Q: The target is a helix-turn-helix type 11 domain-containing protein from Thermococcaceae, possibly just one domain of it. Its sequence is: MLVLLHSESASVHECLKTISELSKMKLPPQGKITTSKIKISTGAFLSISLALTIDLAHQYRPGIAAEYSVSGSKEKAIEELQEKLNSHITPDIEIVDFQLETYTTPVTRRTYAIGVIVFNKPRKVHSEDYMLQNRRKVLAKVLELLNYNPKALNISELARMFGVSRDTIYNDIQQIIKNVEV

The starting design is a 71-residue minibinder: NDDDDGDVDWEEVLEKLDKLLENDIDEFSEDAYEYLFYILLNYARPSRRIRRRLRRIMRRYRRRIRRRRRQ

Structure prediction before any mutation:
Amino acid sequence: MLVLLHSESASVHECLKTISELSKMKLPPQGKITTSKIKISTGAFLSISLALTIDLAHQYRPGIAAEYSVSGSKEKAIEELQEKLNSHITPDIEIVDFQLETYTTPVTRRTYAIGVIVFNKPRKVHSEDYMLQNRRKVLAKVLELLNYNPKALNISELARMFGVSRDTIYNDIQQIIKNVEV
Amino acid sequence: NDDDDGDVDWEEVLEKLDKLLENDIDEFSEDAYEYLFYILLNYARPSRRIRRRLRRIMRRYRRRIRRRRRQ
């Protein structure tokens, strides 16, 4: 699965906020980031682009951390950025990629340091029965919201995301619909 | 059908999600909500306008969960 993220803004805060919001929407709840490309361009506008490949067959939670700092010196800006980035790192996180950029404003002489980390966090291991019950509970709510129209769903992507066959997803959907009709 | 997502009443979907978060936020685990939002955004094929409204609901949910974790 390919995931592309892009944000551009004259505001560093808004640019990073947008990247954080996009990551929460576009990263799957399960999957492993296998490759990444991060581009940070500075100037009148901050531009951040990410190109990620994700293997959905893995029990990981993919993640992006984006932070910035501002200081009167480049050294202090980098030090503060490092502390902020390290606050996202726990012993179980696997870092895939990272990028750092700095720039100093010409008039006010303030140094911005911007950092982006791409990582995977191992998911909690659950029993097969728990995973089955969770899958069916989620699918039942999705179907209820969609007025039980299964044609609104991509069955092949659901099968990949849950690590089951297409027939398993189809049978779950048919069973949910049957239970509503009774 | 699949080529006409007009069969989905997205206004009703959004209203149901609002009610779920207002009245029964603990019906699902945090993990289950992540699957729910992801499926709706990426597999149910909402329009650009509906995607924006779903984002607002997700932000409200995450703010509430963050506040509850601090207690």

Where does it sit?

A: It lies across a helical surface of the target that includes Val142, Leu145, Leu158 and Met161, and along the stretch from Glu21 to Gln30. All structures and binding outcomes here come from computed models of the complex, not from measurement.

Q: What does M58R do to the binder?

A: It makes a far poorer predicted binder, so the starting design remains the incumbent, the best so far. Met58, in the binder's third helix, rests against target Met25, which arginine hardly reaches. Binder Glu34 also loses its salt bridge to target Arg61. A charged side chain probably suits this hydrophobic contact badly.

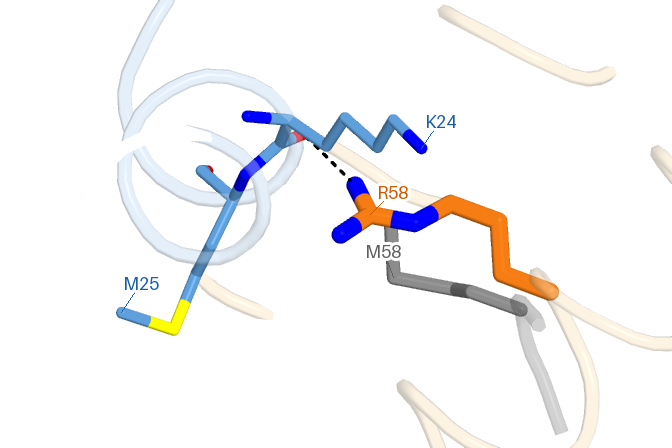
M58R near target Lys24 and Met25, with the old side chain gray, the new one orange and target residues blue. Only one of the repeated predictions is pictured each time, with dashes for its possible hydrogen bonds; a bond that most other predictions lack is treated as absent in the text.

Q: What about Y38N, L40V and R62W together?

A: Predicted binding is about the same, and the incumbent stays. Binder Asn38 gives up the tyrosine's packing against target Leu27 and Pro28 but hydrogen-bonds to the Leu27 backbone. Binder Val40 only grazes target Leu145, while binder Trp62 still touches target Lys24 without the arginine's hydrogen bond. Gains and losses may offset each other.

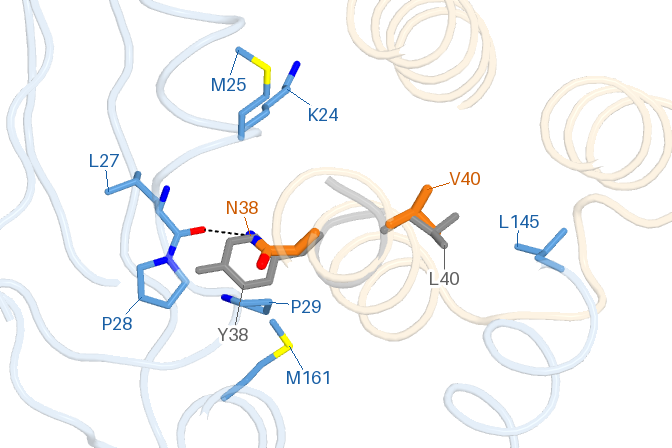
Y38N and L40V, with target Leu27, Pro28, Pro29, Leu145 and Met161.

Q: How do N1E and L40Y fare?

A: This variant is a much poorer predicted binder and is dropped. It has no reliable placement on the target, so there are no new contacts to read. Binder Asn1 has no stable partner in the incumbent, whereas Leu40 meets target Leu145, making the bulkier tyrosine the likelier cause.

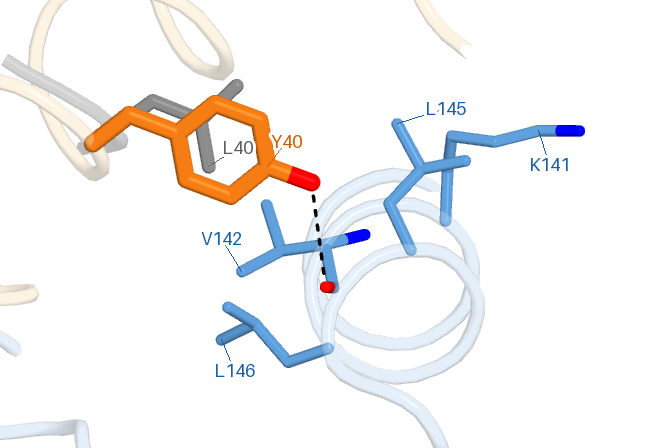
L40Y, with target Lys141, Val142, Leu145 and Leu146.

Q: And D31E?

A: It is neither a better nor a poorer predicted binder, so the binder keeps Asp31. Both acids form a salt bridge with target Arg123, and the longer glutamate adds packing there to no evident benefit.

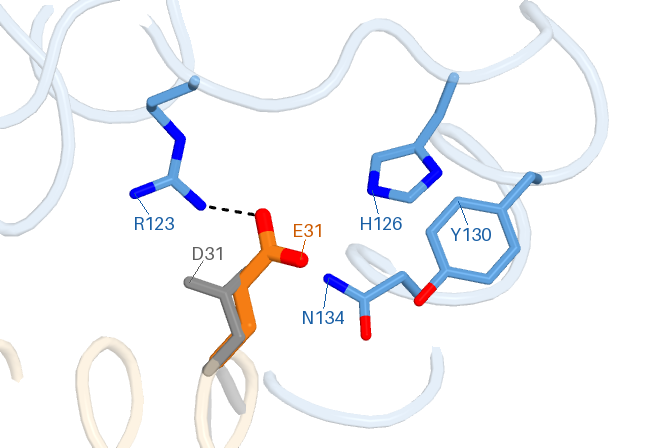
D31E, with target Arg123, His126, Tyr130 and Asn134.

Q: What happens with A32G and E34W?

A: The result is a better predicted binder and the new incumbent. In the binder's second helix, position 34 trades its salt bridge to target Arg61 for packing against target Met1 and Lys26 through Pro29, plus hydrogen bonds to the target backbone at Met25 and Leu27. Position 32 makes little contact either way. The broad indole ring plausibly suits this proline-containing loop, though this variant cannot separate the substitutions.

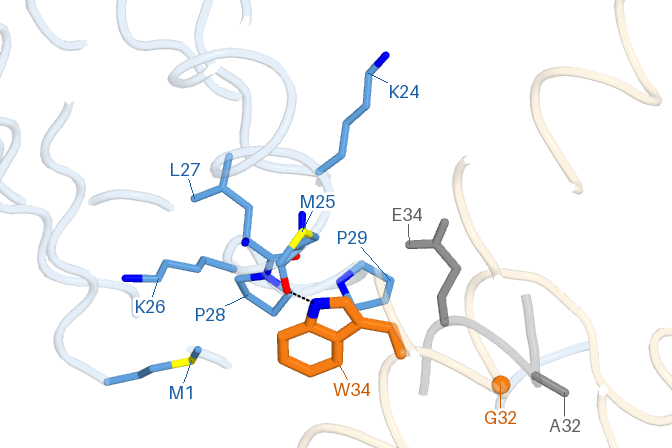
E34W and A32G, with target Met1 and Lys24 through Pro29.

Q: What comes of D4S, V13F and R59V?

A: They give a far poorer predicted binder, and none is kept. Binder Ser4 loses the aspartate's salt bridge to target Lys151, and binder Val59 retains little of the arginine's contact with target Met25. Binder Phe13 meets target Leu145 as valine does. The lost contacts could explain the drop, but the larger ring may contribute too.

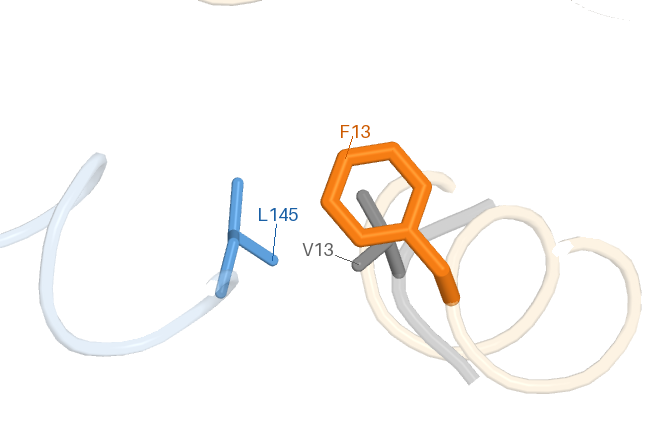
V13F beside target Leu145.

Q: How about L20F, S29Y and Y43L?

A: This is a better predicted binder, and all three carry forward. Binder Phe20 reaches target Lys141, and binder Tyr29 reaches target Asn134 and Val138, from positions previously without stable contacts. Binder Leu43 keeps the tyrosine's target partners, Glu157, Leu158 and Met161. The whole binder also shifts, and its Lys16 gains hydrogen bonds to the target backbone at Glu144 and Leu145. No single substitution can take the credit.

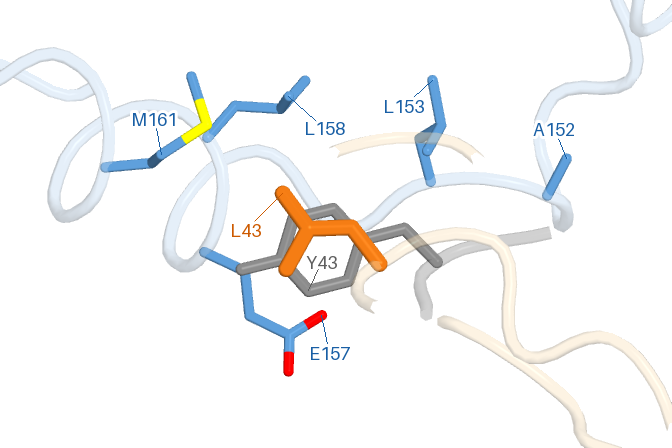
Y43L, with target Ala152, Leu153, Glu157, Leu158 and Met161.

Q: What do Y38H and R59P do?

A: They make a poorer predicted binder, leaving the incumbent in place. Binder His38 holds on to target Met161 but loses Leu27, Pro28 and Pro29. Binder Pro59 touches target Met25 but gives up the salt bridge to target Glu21. Either loss could matter, and proline may also strain the third helix.

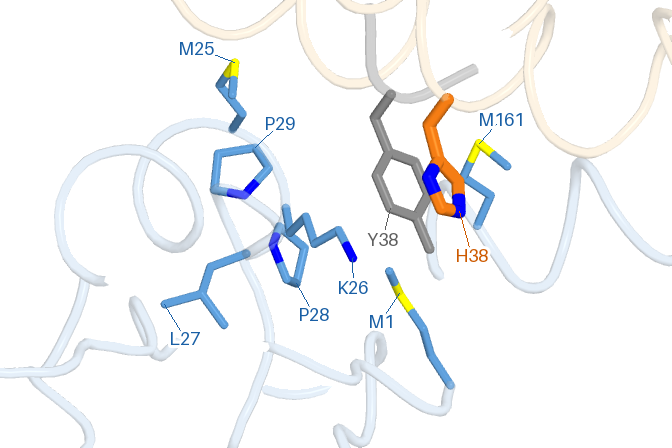
Y38H, with target Leu27, Pro28, Pro29 and Met161.

Q: What if Y29S restores the serine?

A: A better predicted binder results, and it becomes the incumbent. Binder Ser29 has no lasting contact, so its own interactions do not explain the gain. Elsewhere, binder Glu27 recovers a backbone hydrogen bond to target Lys137, and binder Trp34 and Leu36 pick up target Lys24 and Lys141, respectively. The earlier improvement therefore seems to come from L20F, Y43L or both.

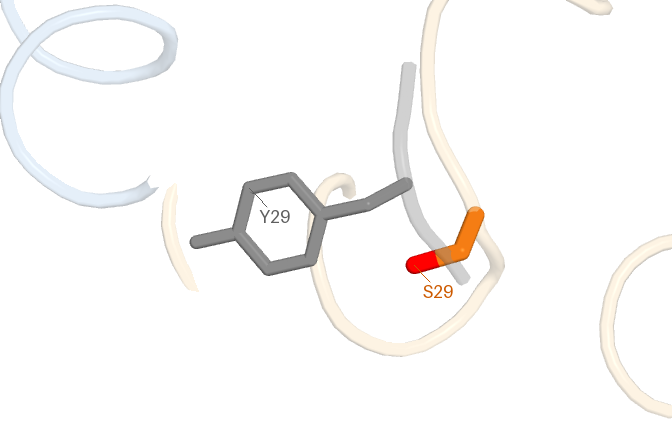
Y29S, with the old binder laid onto the new pose and no target residue near enough to draw.

Q: How does the variant with Y35Q, Y38F and M58R compare?

A: It is a far poorer predicted binder and is set aside. Binder Gln35 loses the tyrosine's packing against target Pro29 and Val138, binder Phe38 leaves the target's Lys26 to Pro29 stretch, and binder Arg58 finds no stable partner. M58R is damaging alone in the starting design, so it probably contributes here.

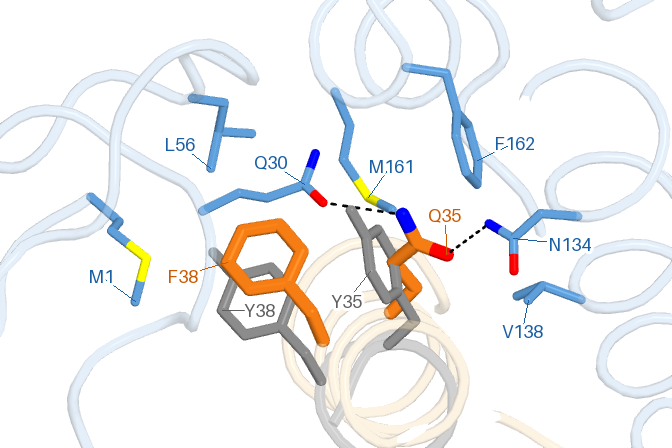
Y35Q and Y38F, with target Gln30, Leu56, Asn134, Met161 and Phe162.

Q: And Y35F, Y38F and R45E?

A: These yield a poorer predicted binder and are not kept. Both phenylalanines preserve the tyrosines' packing, but without a hydroxyl, binder Phe35 loses the hydrogen bonds to target Gln30 and Arg123. Binder position 45 loses only a glancing contact with target Asn154. The missing hydrogen bonds are a plausible cause, although the charge reversal and Y38F cannot be excluded.

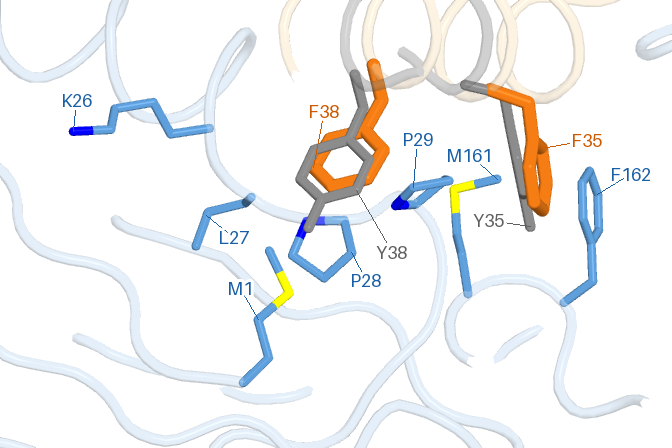
Y35F and Y38F, with target Lys26 through Pro29, Met161 and Phe162.

Q: What about A44L with M58R?

A: The pair makes a much poorer predicted binder, so the incumbent stands. Binder Leu44 settles against target Ala152, which alanine only brushes. Binder Arg58 touches target Met25 but loses Lys24. Arginine at 58 is again the suspect, though the leucine's share is unknown.

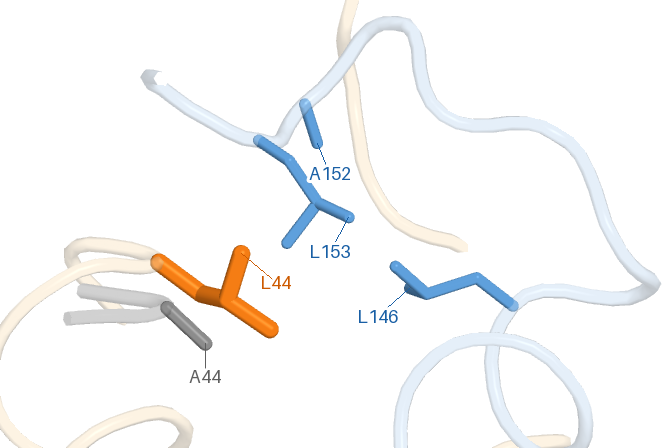
A44L, with target Leu146, Ala152 and Leu153.

Q: What does L40W do alone?

A: It produces a far poorer predicted binder and is discarded. Binder Leu40 only skims target Val142 and Leu145, yet with tryptophan no dependable binding arrangement emerges. Since the valine-containing variant holds level and the tyrosine-containing one falls sharply, this position probably lacks room for a large ring.

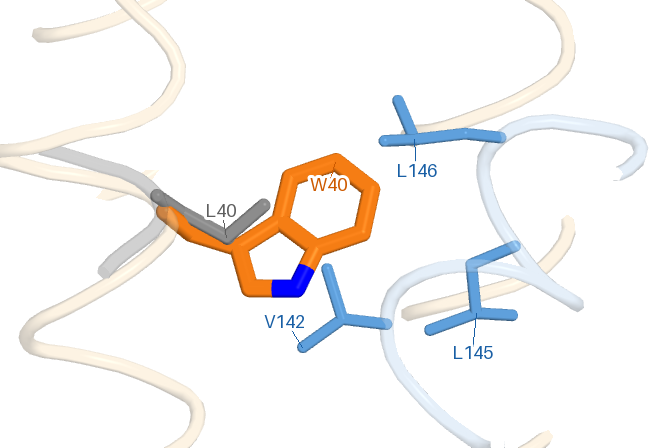
L40W, with target Val142, Leu145 and Leu146.

Q: And going back to glutamate with W34E?

A: That is a poorer predicted binder, so the binder keeps Trp34. Glutamate recovers the salt bridge to target Arg61 but loses packing against target Lys24, Leu27, Pro28, Pro29 and Pro62, along with the hydrogen bond to the Leu27 backbone. This isolates the tryptophan's benefit and suggests that covering the loop is worth more than the charge pair.

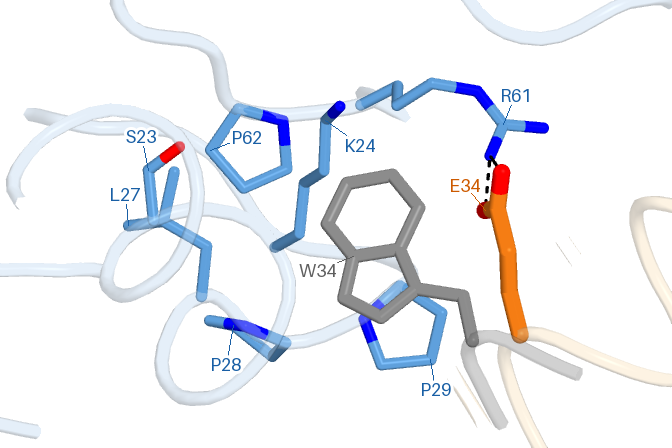
W34E, with target Lys24, Leu27, Pro28, Pro29, Arg61 and Pro62.

Q: What if W34E comes with Y35Q and A44L?

A: The variant is a poorer predicted binder than the incumbent, which stays. Binder Glu34 again swaps the loop for target Arg61. Binder Gln35 keeps much of the tyrosine's packing but hydrogen-bonds to target Asn134 instead of Gln30 and Arg123, while binder Leu44 meets target Leu146 and Ala152. W34E could account for the decline, which hints that M58R drives the steeper falls in the earlier variants with Y35Q or A44L.

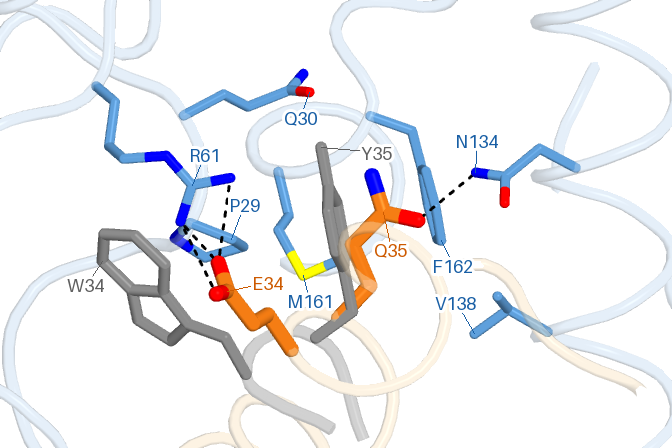
Y35Q and W34E, with target Pro29, Gln30, Arg61, Asn134 and Phe162.

Q: How do L17V, F28K and A44I turn out?

A: Together they make a far poorer predicted binder, and none carries forward. Binder Phe28 lies against target Lys137, Val138 and Lys141, and lysine loses all of this, perhaps repelled by the like charges. Binder Val17 retains target Leu145, and binder Ile44 contacts target Leu146 and Leu153. F28K looks the likeliest cause but is not isolated.

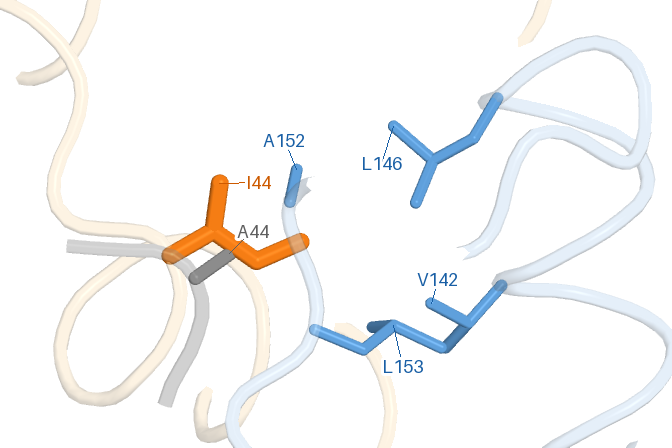
A44I, with target Val142, Leu146, Ala152 and Leu153.

Q: What is the effect of R59E?

A: It gives a poorer predicted binder, so binder Arg59 remains. Its salt bridge with target Glu21 is replaced by neighboring negative charges, which presumably repel.

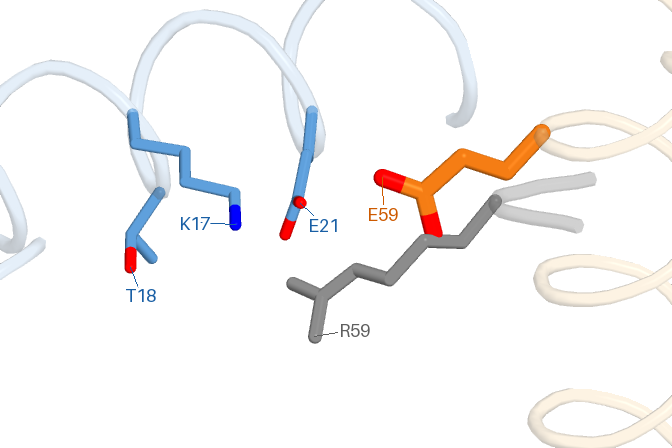
R59E, with target Lys17, Thr18 and Glu21.

Q: Which design is best overall?

A: It is the incumbent established by Y29S, which differs from the start by L20F, A32G, E34W and Y43L. It is a far better predicted binder than the starting design, with a confidently modelled interface. Its sequence is: NDDDDGDVDWEEVLEKLDKFLENDIDEFSEDGYWYLFYILLNLARPSRRIRRRLRRIMRRYRRRIRRRRRQ

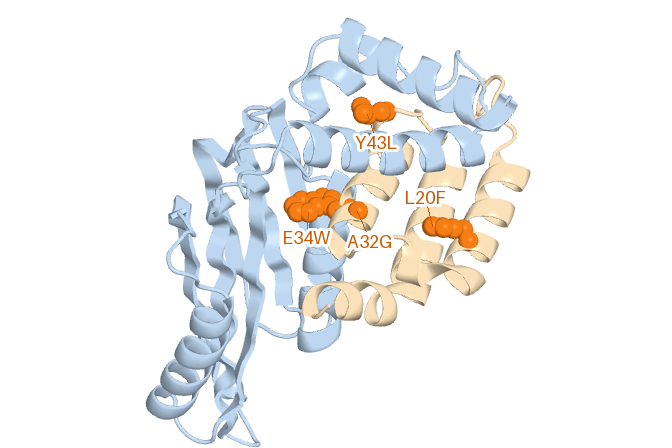
The final complex, with the target pale blue, the binder pale orange and side chains that differ from the start as orange spheres.

Q: What does this target want from a binder?

A: The predictions favor aromatic side chains on the binder's second helix covering the target loop around Pro28 and Pro29. Binder Trp34 has the most direct support. Its neighbors Tyr35, which adds hydrogen bonds, and Tyr38 also reach target Met161, though a variant containing Y38N holds level. Binder Leu36, Ile39 and Leu43 extend the hydrophobic face across target Val142 and Leu158.

On one flank, binder Val13 and Leu17 cover target Leu145, binder Lys16 bonds to the backbone there, and binder Phe20 and Phe28 lie against target Lys141. On the other, the models favor methionine at binder position 58 against target Met25, and arginine at 59 facing target Glu21.

The predictions argue against arginine at binder position 58, large rings at 40, glutamate at 34 or 59 and, less certainly, lysine at 28. They also prefer serine to tyrosine at 29, so an added contact is worth keeping only when the predicted interface as a whole benefits.